# Design review: a minibinder for a Bacteroidales Ig-like domain

Target, a bacterial Ig-like domain-containing protein from Bacteroidales (possibly one domain of it): MLETYINSLDIRMELEDSIFSMYPDTLHMNIINNSDYKLLTGSRYSMKYFESGIWKSISQLENTIWADVEIPVDPQSSRGSDAILFIRNLKPGRYRIEKEFSIVIPTIKRSPNNIRITLSDEFILK

Starting minibinder, 66 residues: MRTIVFNPNAPPGRPTQTIDFALDPDDPELNEEILEFAAETVADALARGKSVTLTVDDDGARVTIR

Predicted starting complex, target first:
């Protein structure tokens, strides 16, 4: 029996707090994987700042040496993820943190190299 | 590069997902599998009432679900 299999990528990344009145040392995030697929990620993240109607990349993260780790998020599970903020002198405003995940699909060879999902959430620094 | 927007008037969801599908011009069997998965991903998102933007070029596809 071939069931109609609906490919659900109900995958989210959510910050525990989205409004900060002081510069935080760490952003605490939850990765919620309500899909049937294993996700792989690392320590790397990127951030953008909203200014003048556009999202601008924060280039200070480009020179960061990221730990070479592989972090799985199992199917139908949640995992906490902390982003240590290395960035100095962030101005008040609206930010978006972004993190890339590889999706492991057993029936597609090399899927972690070819299928990637970017998850994001926003926060405000007052 | 070609861009198609499905269900453009749906309110944006949070969080937004972006899925990148990289194609290998030397491996058409792999590309067929990847594109079939991408089509299923789009269909699933539309069934859930989401807005979907699909951008396609020779190197791959990008699906943004809102």
């Amino acid at each position: 029996m071939l069931e109609t299999y609906i490919n659900s990528l109900d995958i989210r990344m959510e910050l525990e707090d989205s409004i900060f009145s002081m510069y935080p040392d760490t952003l605490h995030m939850n990765i919620i994987n309500n899909s049937d697929y294993k996700l792989l990620t690392g320590s790397r993240y990127s951030m953008k700042y909203f200014e003048s109607g556009i999202w601008k990349s924060i280039s200070q993260l480009e020179n960061t040496i990221w730990a070479d780790v592989e972090i799985p998020v199992d199917p139908q599970s949640s995992r906490g993820s902390d982003a240590i903020l290395f960035i100095r002198n962030l101005k008040p405003g609206r930010y978006r943190i972004e993190k890339e995940f590889s999706i492991v699909i057993p029936t597609i060879k090399r899927s972690p190299n070819n299928i990637r999902i970017t998850l994001s959430d926003e926060f405000i620094l007052k | 590069m070609r861009t198609i927007v499905f269900n453009p008037n749906a309110p944006p969801g949070r969080p937004t997902q972006t899925i990148d599908f990289a194609l290998d011009p030397d491996d058409p069997e792999l590309n067929e599998e990847i594109l079939e998965f991408a089509a299923e991903t789009v269909a699933d998102a539309l069934a859930r009432g989401k807005s979907v933007t699909l951008t396609v070029d020779d190197d791959g596809a990008r699906v943004t679900i809102r």

The site combines a target strand, Ile115 to Glu122, with a hydrophobic patch that includes Leu9, Tyr37, Ile105 and Ile115. The starting binder meets it with Gln17, Ile19 and Phe21 on its second strand, and Glu33, Ile34 and Phe37 on its first helix. All structures and outcomes here are computed, not measured in a laboratory.

## 1. I19D

I19D is far inferior to the starting design by the score. The binder's Ile19 rests against target Ile117, and with aspartate there the complex has no reliable predicted arrangement. A charged carboxylate is probably costly to bury against this nonpolar neighbour.

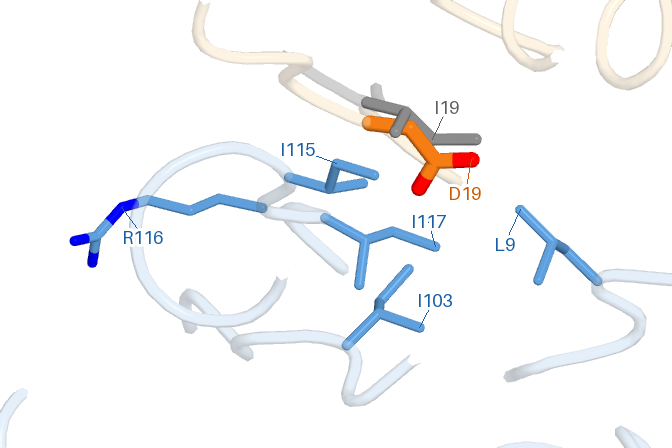
I19D overlaid on the earlier pose, with the old side chain gray, the new one orange, and target residues including Ile115 and Ile117 blue. Only one of the repeated predictions is pictured each time, with dashes for its possible hydrogen bonds; some don't hold up in repeat predictions, and the text doesn't count them.

## 2. F37E

The helix swap F37E is also far inferior to the start by the score. The binder's Phe37 covers target Leu9, Tyr37, Ile105 and Ile115, while the glutamate variant cannot be placed with confidence. Trading a broad ring for a charge likely leaves this patch without a suitable partner.

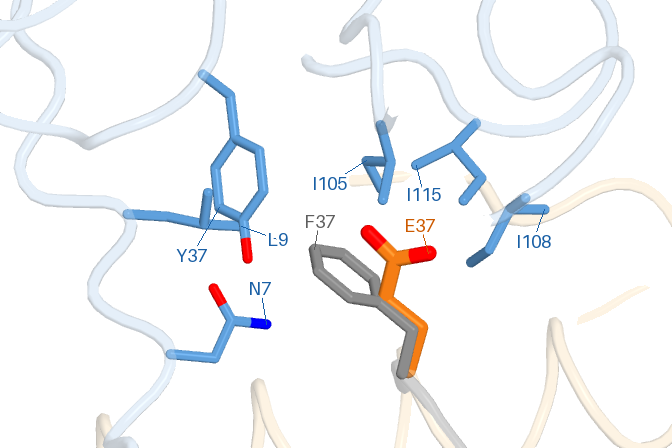
F37E overlaid on the earlier pose, near target Leu9, Tyr37, Ile105 and Ile115.

## 3. Q17K + I19V

By the score, Q17K + I19V is superior to the start and becomes the best design so far. On the binder's strand, Gln17 hydrogen-bonds to the backbone of target Ile11. Lys17 bonds to that of Leu9 instead and lies along target Ile117 and Leu119, as its long hydrocarbon stem allows. Val19 keeps the contact with target Ile117 and adds Leu9.

Elsewhere, binder Asp24 gains a salt bridge to target Arg110, and binder Glu40 a hydrogen bond to target Asn7. Broader packing may explain the gain, but neither swap can be credited separately.

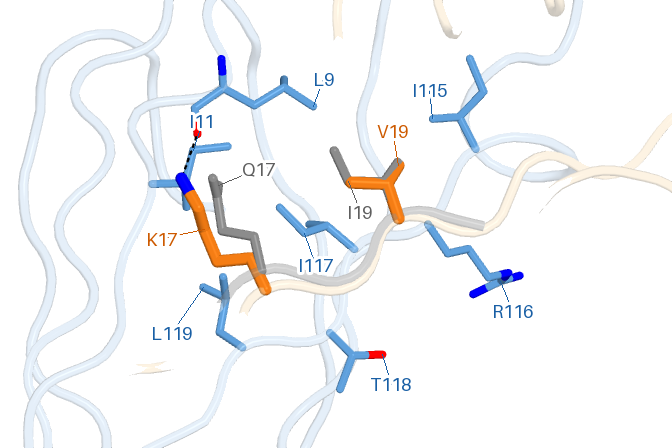
Q17K + I19V beside target Leu9, Ile11, Ile117 and Leu119.

## 4. P15I + F37E

P15I + F37E is far inferior by the score to candidate 3. Beforehand, the binder's loop residue Pro15 touches target Ser120 and Phe37 sits on the hydrophobic patch. Afterwards, no dependable pose emerges. F37E is the likelier cause, given candidate 2, and the effect of P15I remains unknown.

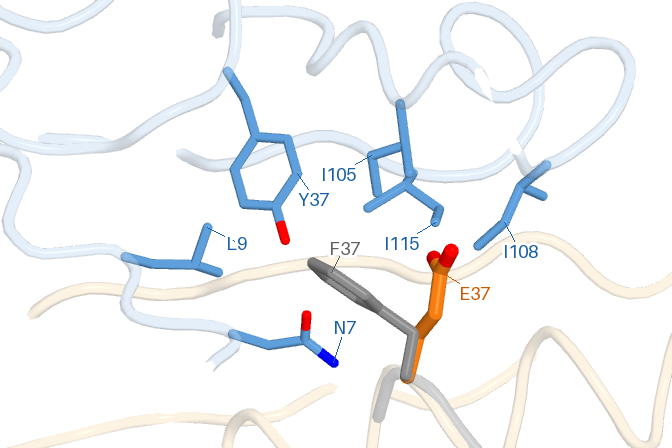
F37E superimposed on the earlier pose, among target Leu9, Tyr37, Ile105 and Ile108.

## 5. E33F

With E33F, the design is far inferior by the score to the best design so far. The binder's Glu33 only grazes target Thr107, Ile108 and Lys109, yet phenylalanine here leaves the binder's placement uncertain. Such light contacts do not explain so large a drop.

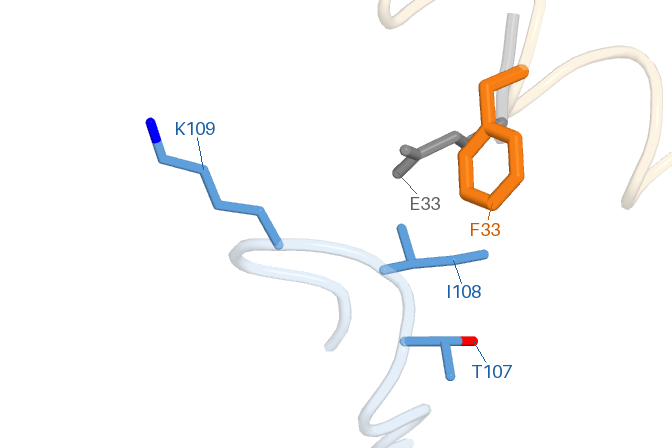
E33F overlaid on the earlier pose, beside target Thr107, Ile108 and Lys109.

## 6. A22S + F37L

The pair A22S + F37L is far inferior to candidate 3 by the score. On the binder's strand, Ser22 preserves alanine's backbone hydrogen bonds and packing with target Asn114. Leu37 keeps target Ile108 but leaves Asn7, Leu9, Tyr37 and Ile105 for Leu2 and Tyr5. The binder shifts, and its Asp24 loses the salt bridge to target Arg110.

The contacts point to F37L, though it is not tested alone. Hydrophobicity may be insufficient here without the size and flat face of a ring.

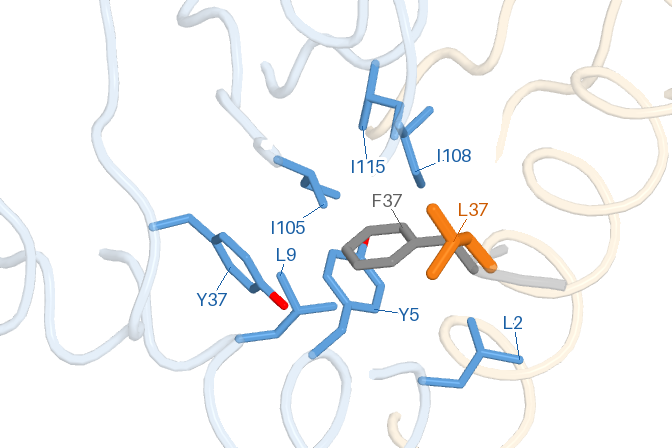
F37L with target Leu2, Tyr5, Leu9, Tyr37 and Ile105.

## 7. V19I + F21Y

Together, the strand swaps V19I + F21Y are far inferior by the score to the best design so far. Ile19 touches target Ile117 and Leu119, where valine touches Leu9 and Ile117. Tyr21 retains phenylalanine's contact with target Ile115 and adds Ile117.

The binder moves: its Lys17 gives up target Leu9 and Leu119 for Glu14 and Asp121, and its Arg14 loses a salt bridge to target Glu122. The combined extra bulk may displace the strand, so new contacts need not mean a better fit.

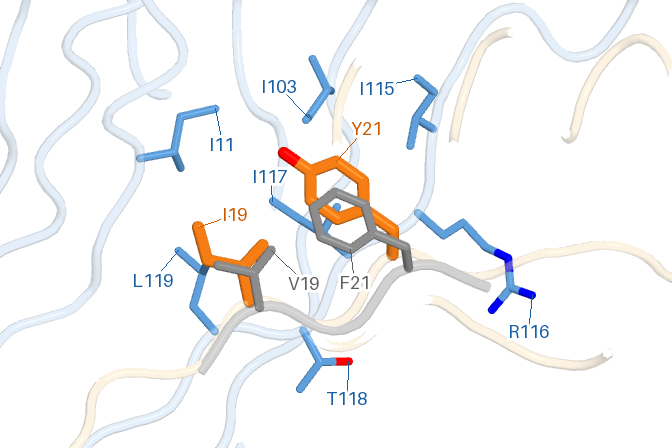
V19I + F21Y near target Ile115, Ile117 and Leu119, with the old binder overlaid on the new pose.

## 8. A22N + D27F

A22N + D27F is inferior by the score, so candidate 3 stands. The binder's Ala22 makes backbone hydrogen bonds with target Asn114, whereas Asn22 merely touches Asn113. In the binder's loop, Phe27 leans on target Arg110, which Asp27 only brushes. Binder Arg14 also loses target Glu122. The new packing probably fails to repay the lost polar bonds, though the swaps' effects cannot be separated.

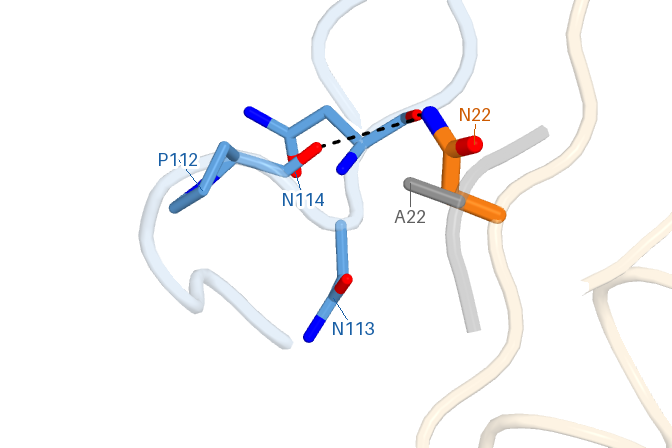
A22N beside target Pro112, Asn113 and Asn114.

## 9. V19I + D44N

By the score, V19I + D44N is far inferior to candidate 3. The binder's Val19 contacts target Leu9 and Ile117, and its helix residue Asp44 contacts target Ser8. With both replaced, there is no trustworthy pose. Since the starting design accommodates Ile19, the lost charge at position 44 may matter, but V19I also appears in candidate 7 and either swap could be responsible.

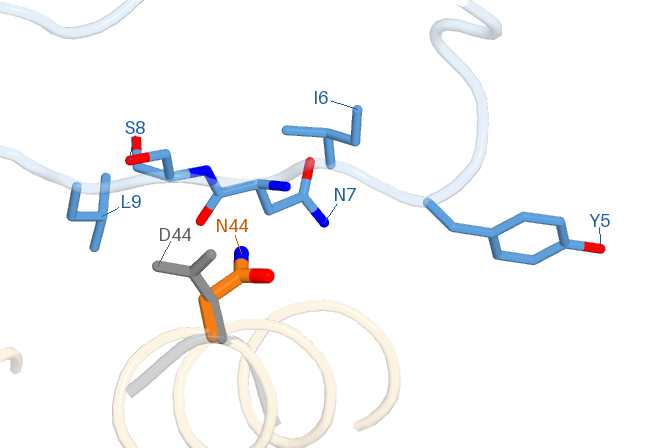
D44N overlaid on the earlier pose, along target Tyr5 to Leu9.

## 10. K17V

K17V is superior to candidate 3 by the score and is carried forward alongside I19V. Valine gives up lysine's hydrogen bond to target Leu9 and its contact with Ile117, and settles against Ile11 and Leu119. A branched, nonpolar side chain plausibly suits both the binder's strand and these aliphatic neighbours.

Binder Thr16 also gains a backbone hydrogen bond with target Ser120, and binder Asp44 a hydrogen bond to target Ser8. Binder Arg14 switches its salt bridge from target Glu122 to Asp121, while Val19 loses target Leu9.

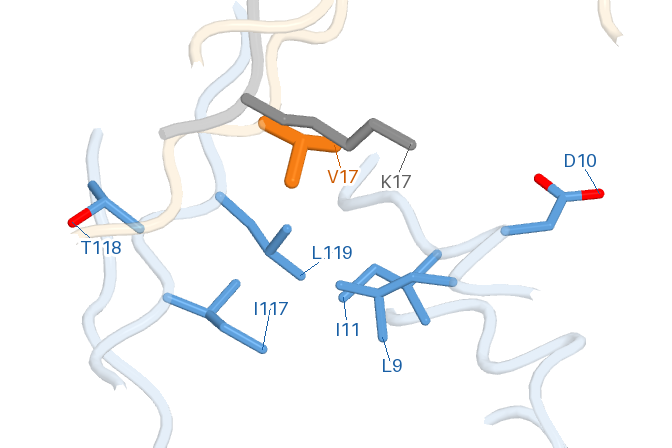
K17V among target Leu9, Ile11, Ile117 and Leu119.

## 11. R14E

The loop swap R14E is inferior to candidate 10 by the score. The binder's Arg14 forms a salt bridge with target Asp121, hydrogen-bonds to Ser18 and rests on Glu122. Glu14 makes no lasting contact, probably because those acidic residues repel it. The nearby backbone bond from binder Thr16 to target Ser120 disappears too.

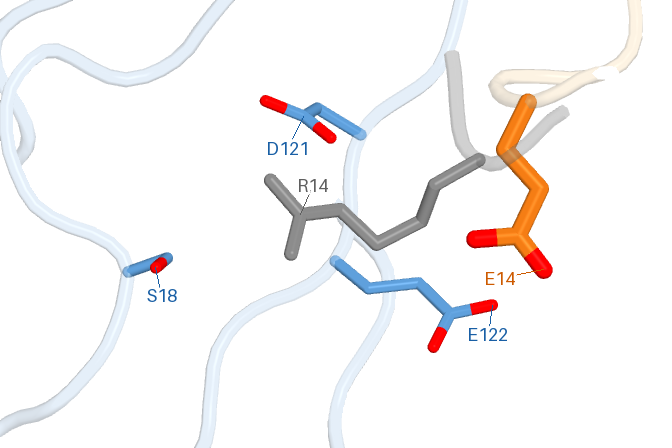
R14E beside target Ser18, Asp121 and Glu122.

## 12. R48E

R48E, on the helix, is far inferior by the score to the best design so far. The binder's Arg48 pairs with target Asp10 and donates a hydrogen bond to the backbone of Leu9. Glutamate can do neither and would face a like charge, which likely explains why no convincing pose is found.

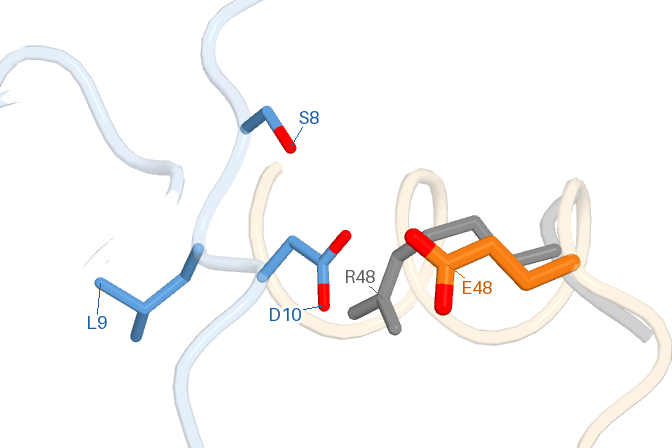
R48E overlaid on the earlier pose, near target Ser8, Leu9 and Asp10.

## 13. F37Y + R48N

Against candidate 10, F37Y + R48N is far inferior by the score. The pose shifts, and the binder's new Tyr37 touches target Pro112 instead of the hydrophobic patch. Asn48 hydrogen-bonds to target Glu3 and Thr4, replacing arginine's links to Leu9 and Asp10. A hydroxyl may be hard to bury in the patch, and asparagine lacks arginine's reach and charge, so both swaps could contribute.

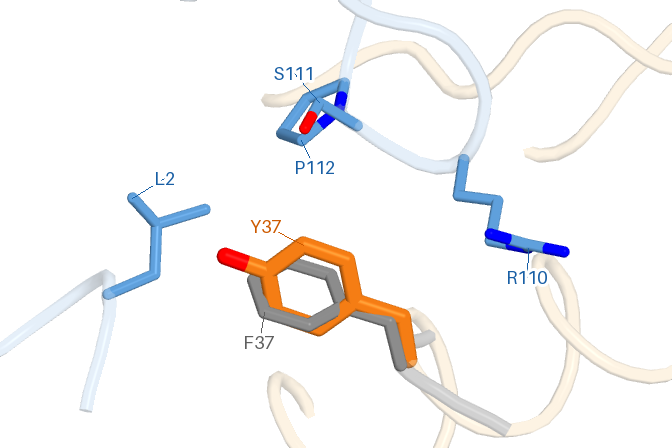
F37Y near target Leu2, Arg110 and Pro112, with the old binder overlaid on the new pose.

## 14. L30W

L30W is inferior by the score, leaving candidate 10 in place. On the binder's helix, Leu30 skims target Ile108, Arg110 and Asn114, while tryptophan presses against Arg110, Asn114 and Ile115. Further along, binder Ile34 trades target Asn114 for Ile115, Glu33 loses target Ile108, and Glu40 loses its hydrogen bond to target Asn7. The large ring may gain its contacts by unsettling the rest of the helix.

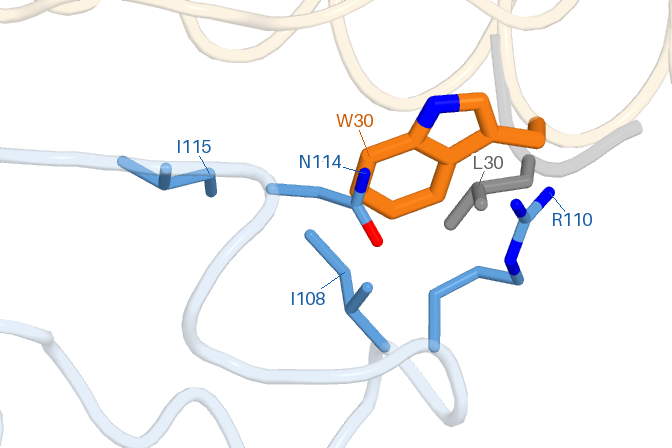
L30W with target Ile108, Arg110, Asn114 and Ile115.

## 15. R14K + F37D

The combination R14K + F37D is far inferior to candidate 10 by the score. The binder adopts a different pose, with Asp37 off the hydrophobic patch and salt-bridged to target Arg110. Lys14 pairs with target Glu122 rather than Asp121 and lies near the like charge of target Arg96. As in candidate 2, losing Phe37 is the probable problem, and the new salt bridges appear not to compensate.

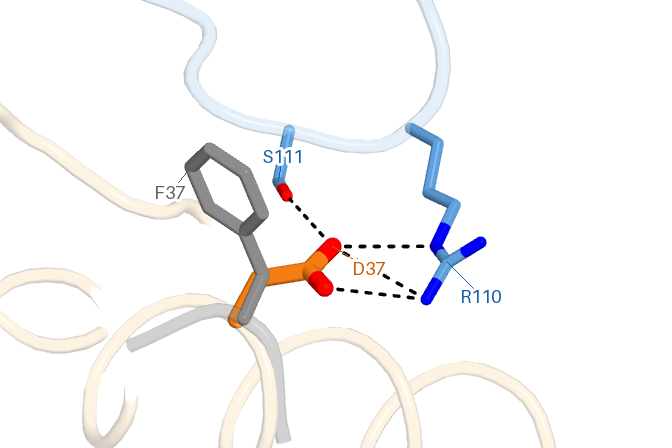
F37D near target Arg110 and Ser111, with the old binder overlaid on the new pose.

## 16. L23H + E33L

L23H + E33L is far inferior by the score to the best design so far. The binder's loop residue Leu23 has no persistent target contact, and Glu33 touches target Ile108. The variant has no well-defined placement, which these contacts do not explain. Histidine might disturb the binder's own fold, but neither swap is isolated.

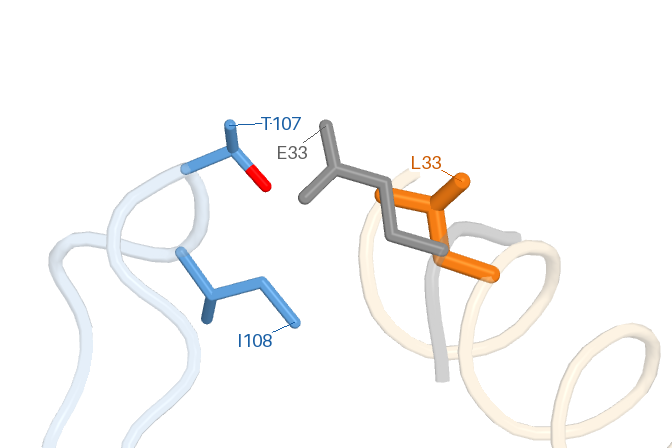
E33L beside target Thr107 and Ile108.

## 17. G13D + E33F

G13D + E33F is superior to candidate 10 by the score, and both swaps are kept. Binder loop position 13 makes no sustained target contact as either glycine or aspartate. Phe33 retains glutamate's contact with target Ile108 and adds Ile105, plausibly extending the hydrophobic surface beside Phe37. Binder Arg14 gains packing against target Asp121, while Glu40 loses its hydrogen bond to target Asn7.

E33F alone has the opposite outcome in candidate 5, which carries Gly13 and Lys17. Its effect therefore seems to depend on Asp13, Val17 or both, and the ring cannot take sole credit.

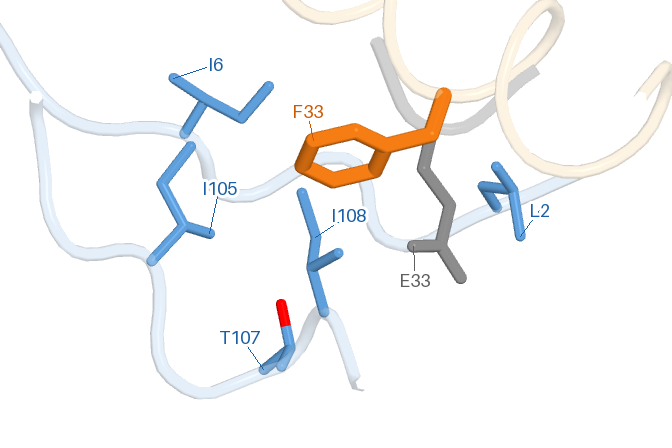
E33F among target Ile6, Ile105, Thr107 and Ile108.

## The resulting design

The overall best is candidate 17: MRTIVFNPNAPPDRPTVTVDFALDPDDPELNEFILEFAAETVADALARGKSVTLTVDDDGARVTIR

It carries G13D + Q17V + I19V + E33F relative to the start, is far superior to it by the score, and has a confidently predicted interface.

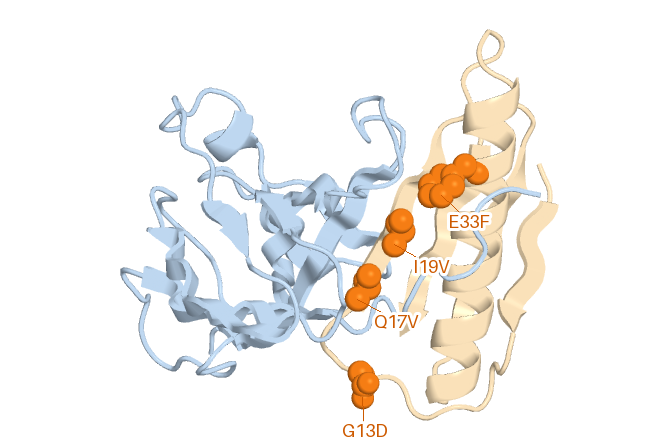
The final complex, with the target pale blue, the binder pale orange, and side chains that differ from the start as orange spheres.

## What this target wants

The predictions favor a binder strand paired with the target's, with backbone hydrogen bonds from binder positions 16, 18, 20 and 22 to target Ser120, Thr118, Arg116 and Asn114. Between these, nonpolar Val17, Val19 and Phe21 cover target Ile11, Leu119, Ile117 and Ile115.

On the helix, they favor Phe37 against target Leu9, Tyr37, Ile103, Ile105 and Ile115. Every candidate that replaces it is far inferior by the score, although only glutamate is tested alone. Phe33 can extend this packing, depending on the surrounding sequence. At the edges, the favored binder residues are Arg14 facing target Asp121, Arg48 facing target Asp10, and Asp44 hydrogen-bonding to target Ser8 and Leu9.

The predictions argue against acidic side chains at binder positions 14, 19, 37 and 48, and against tryptophan at 30. More tentatively, because the evidence comes from paired swaps, they discourage added bulk at strand positions 19, 21 and 22.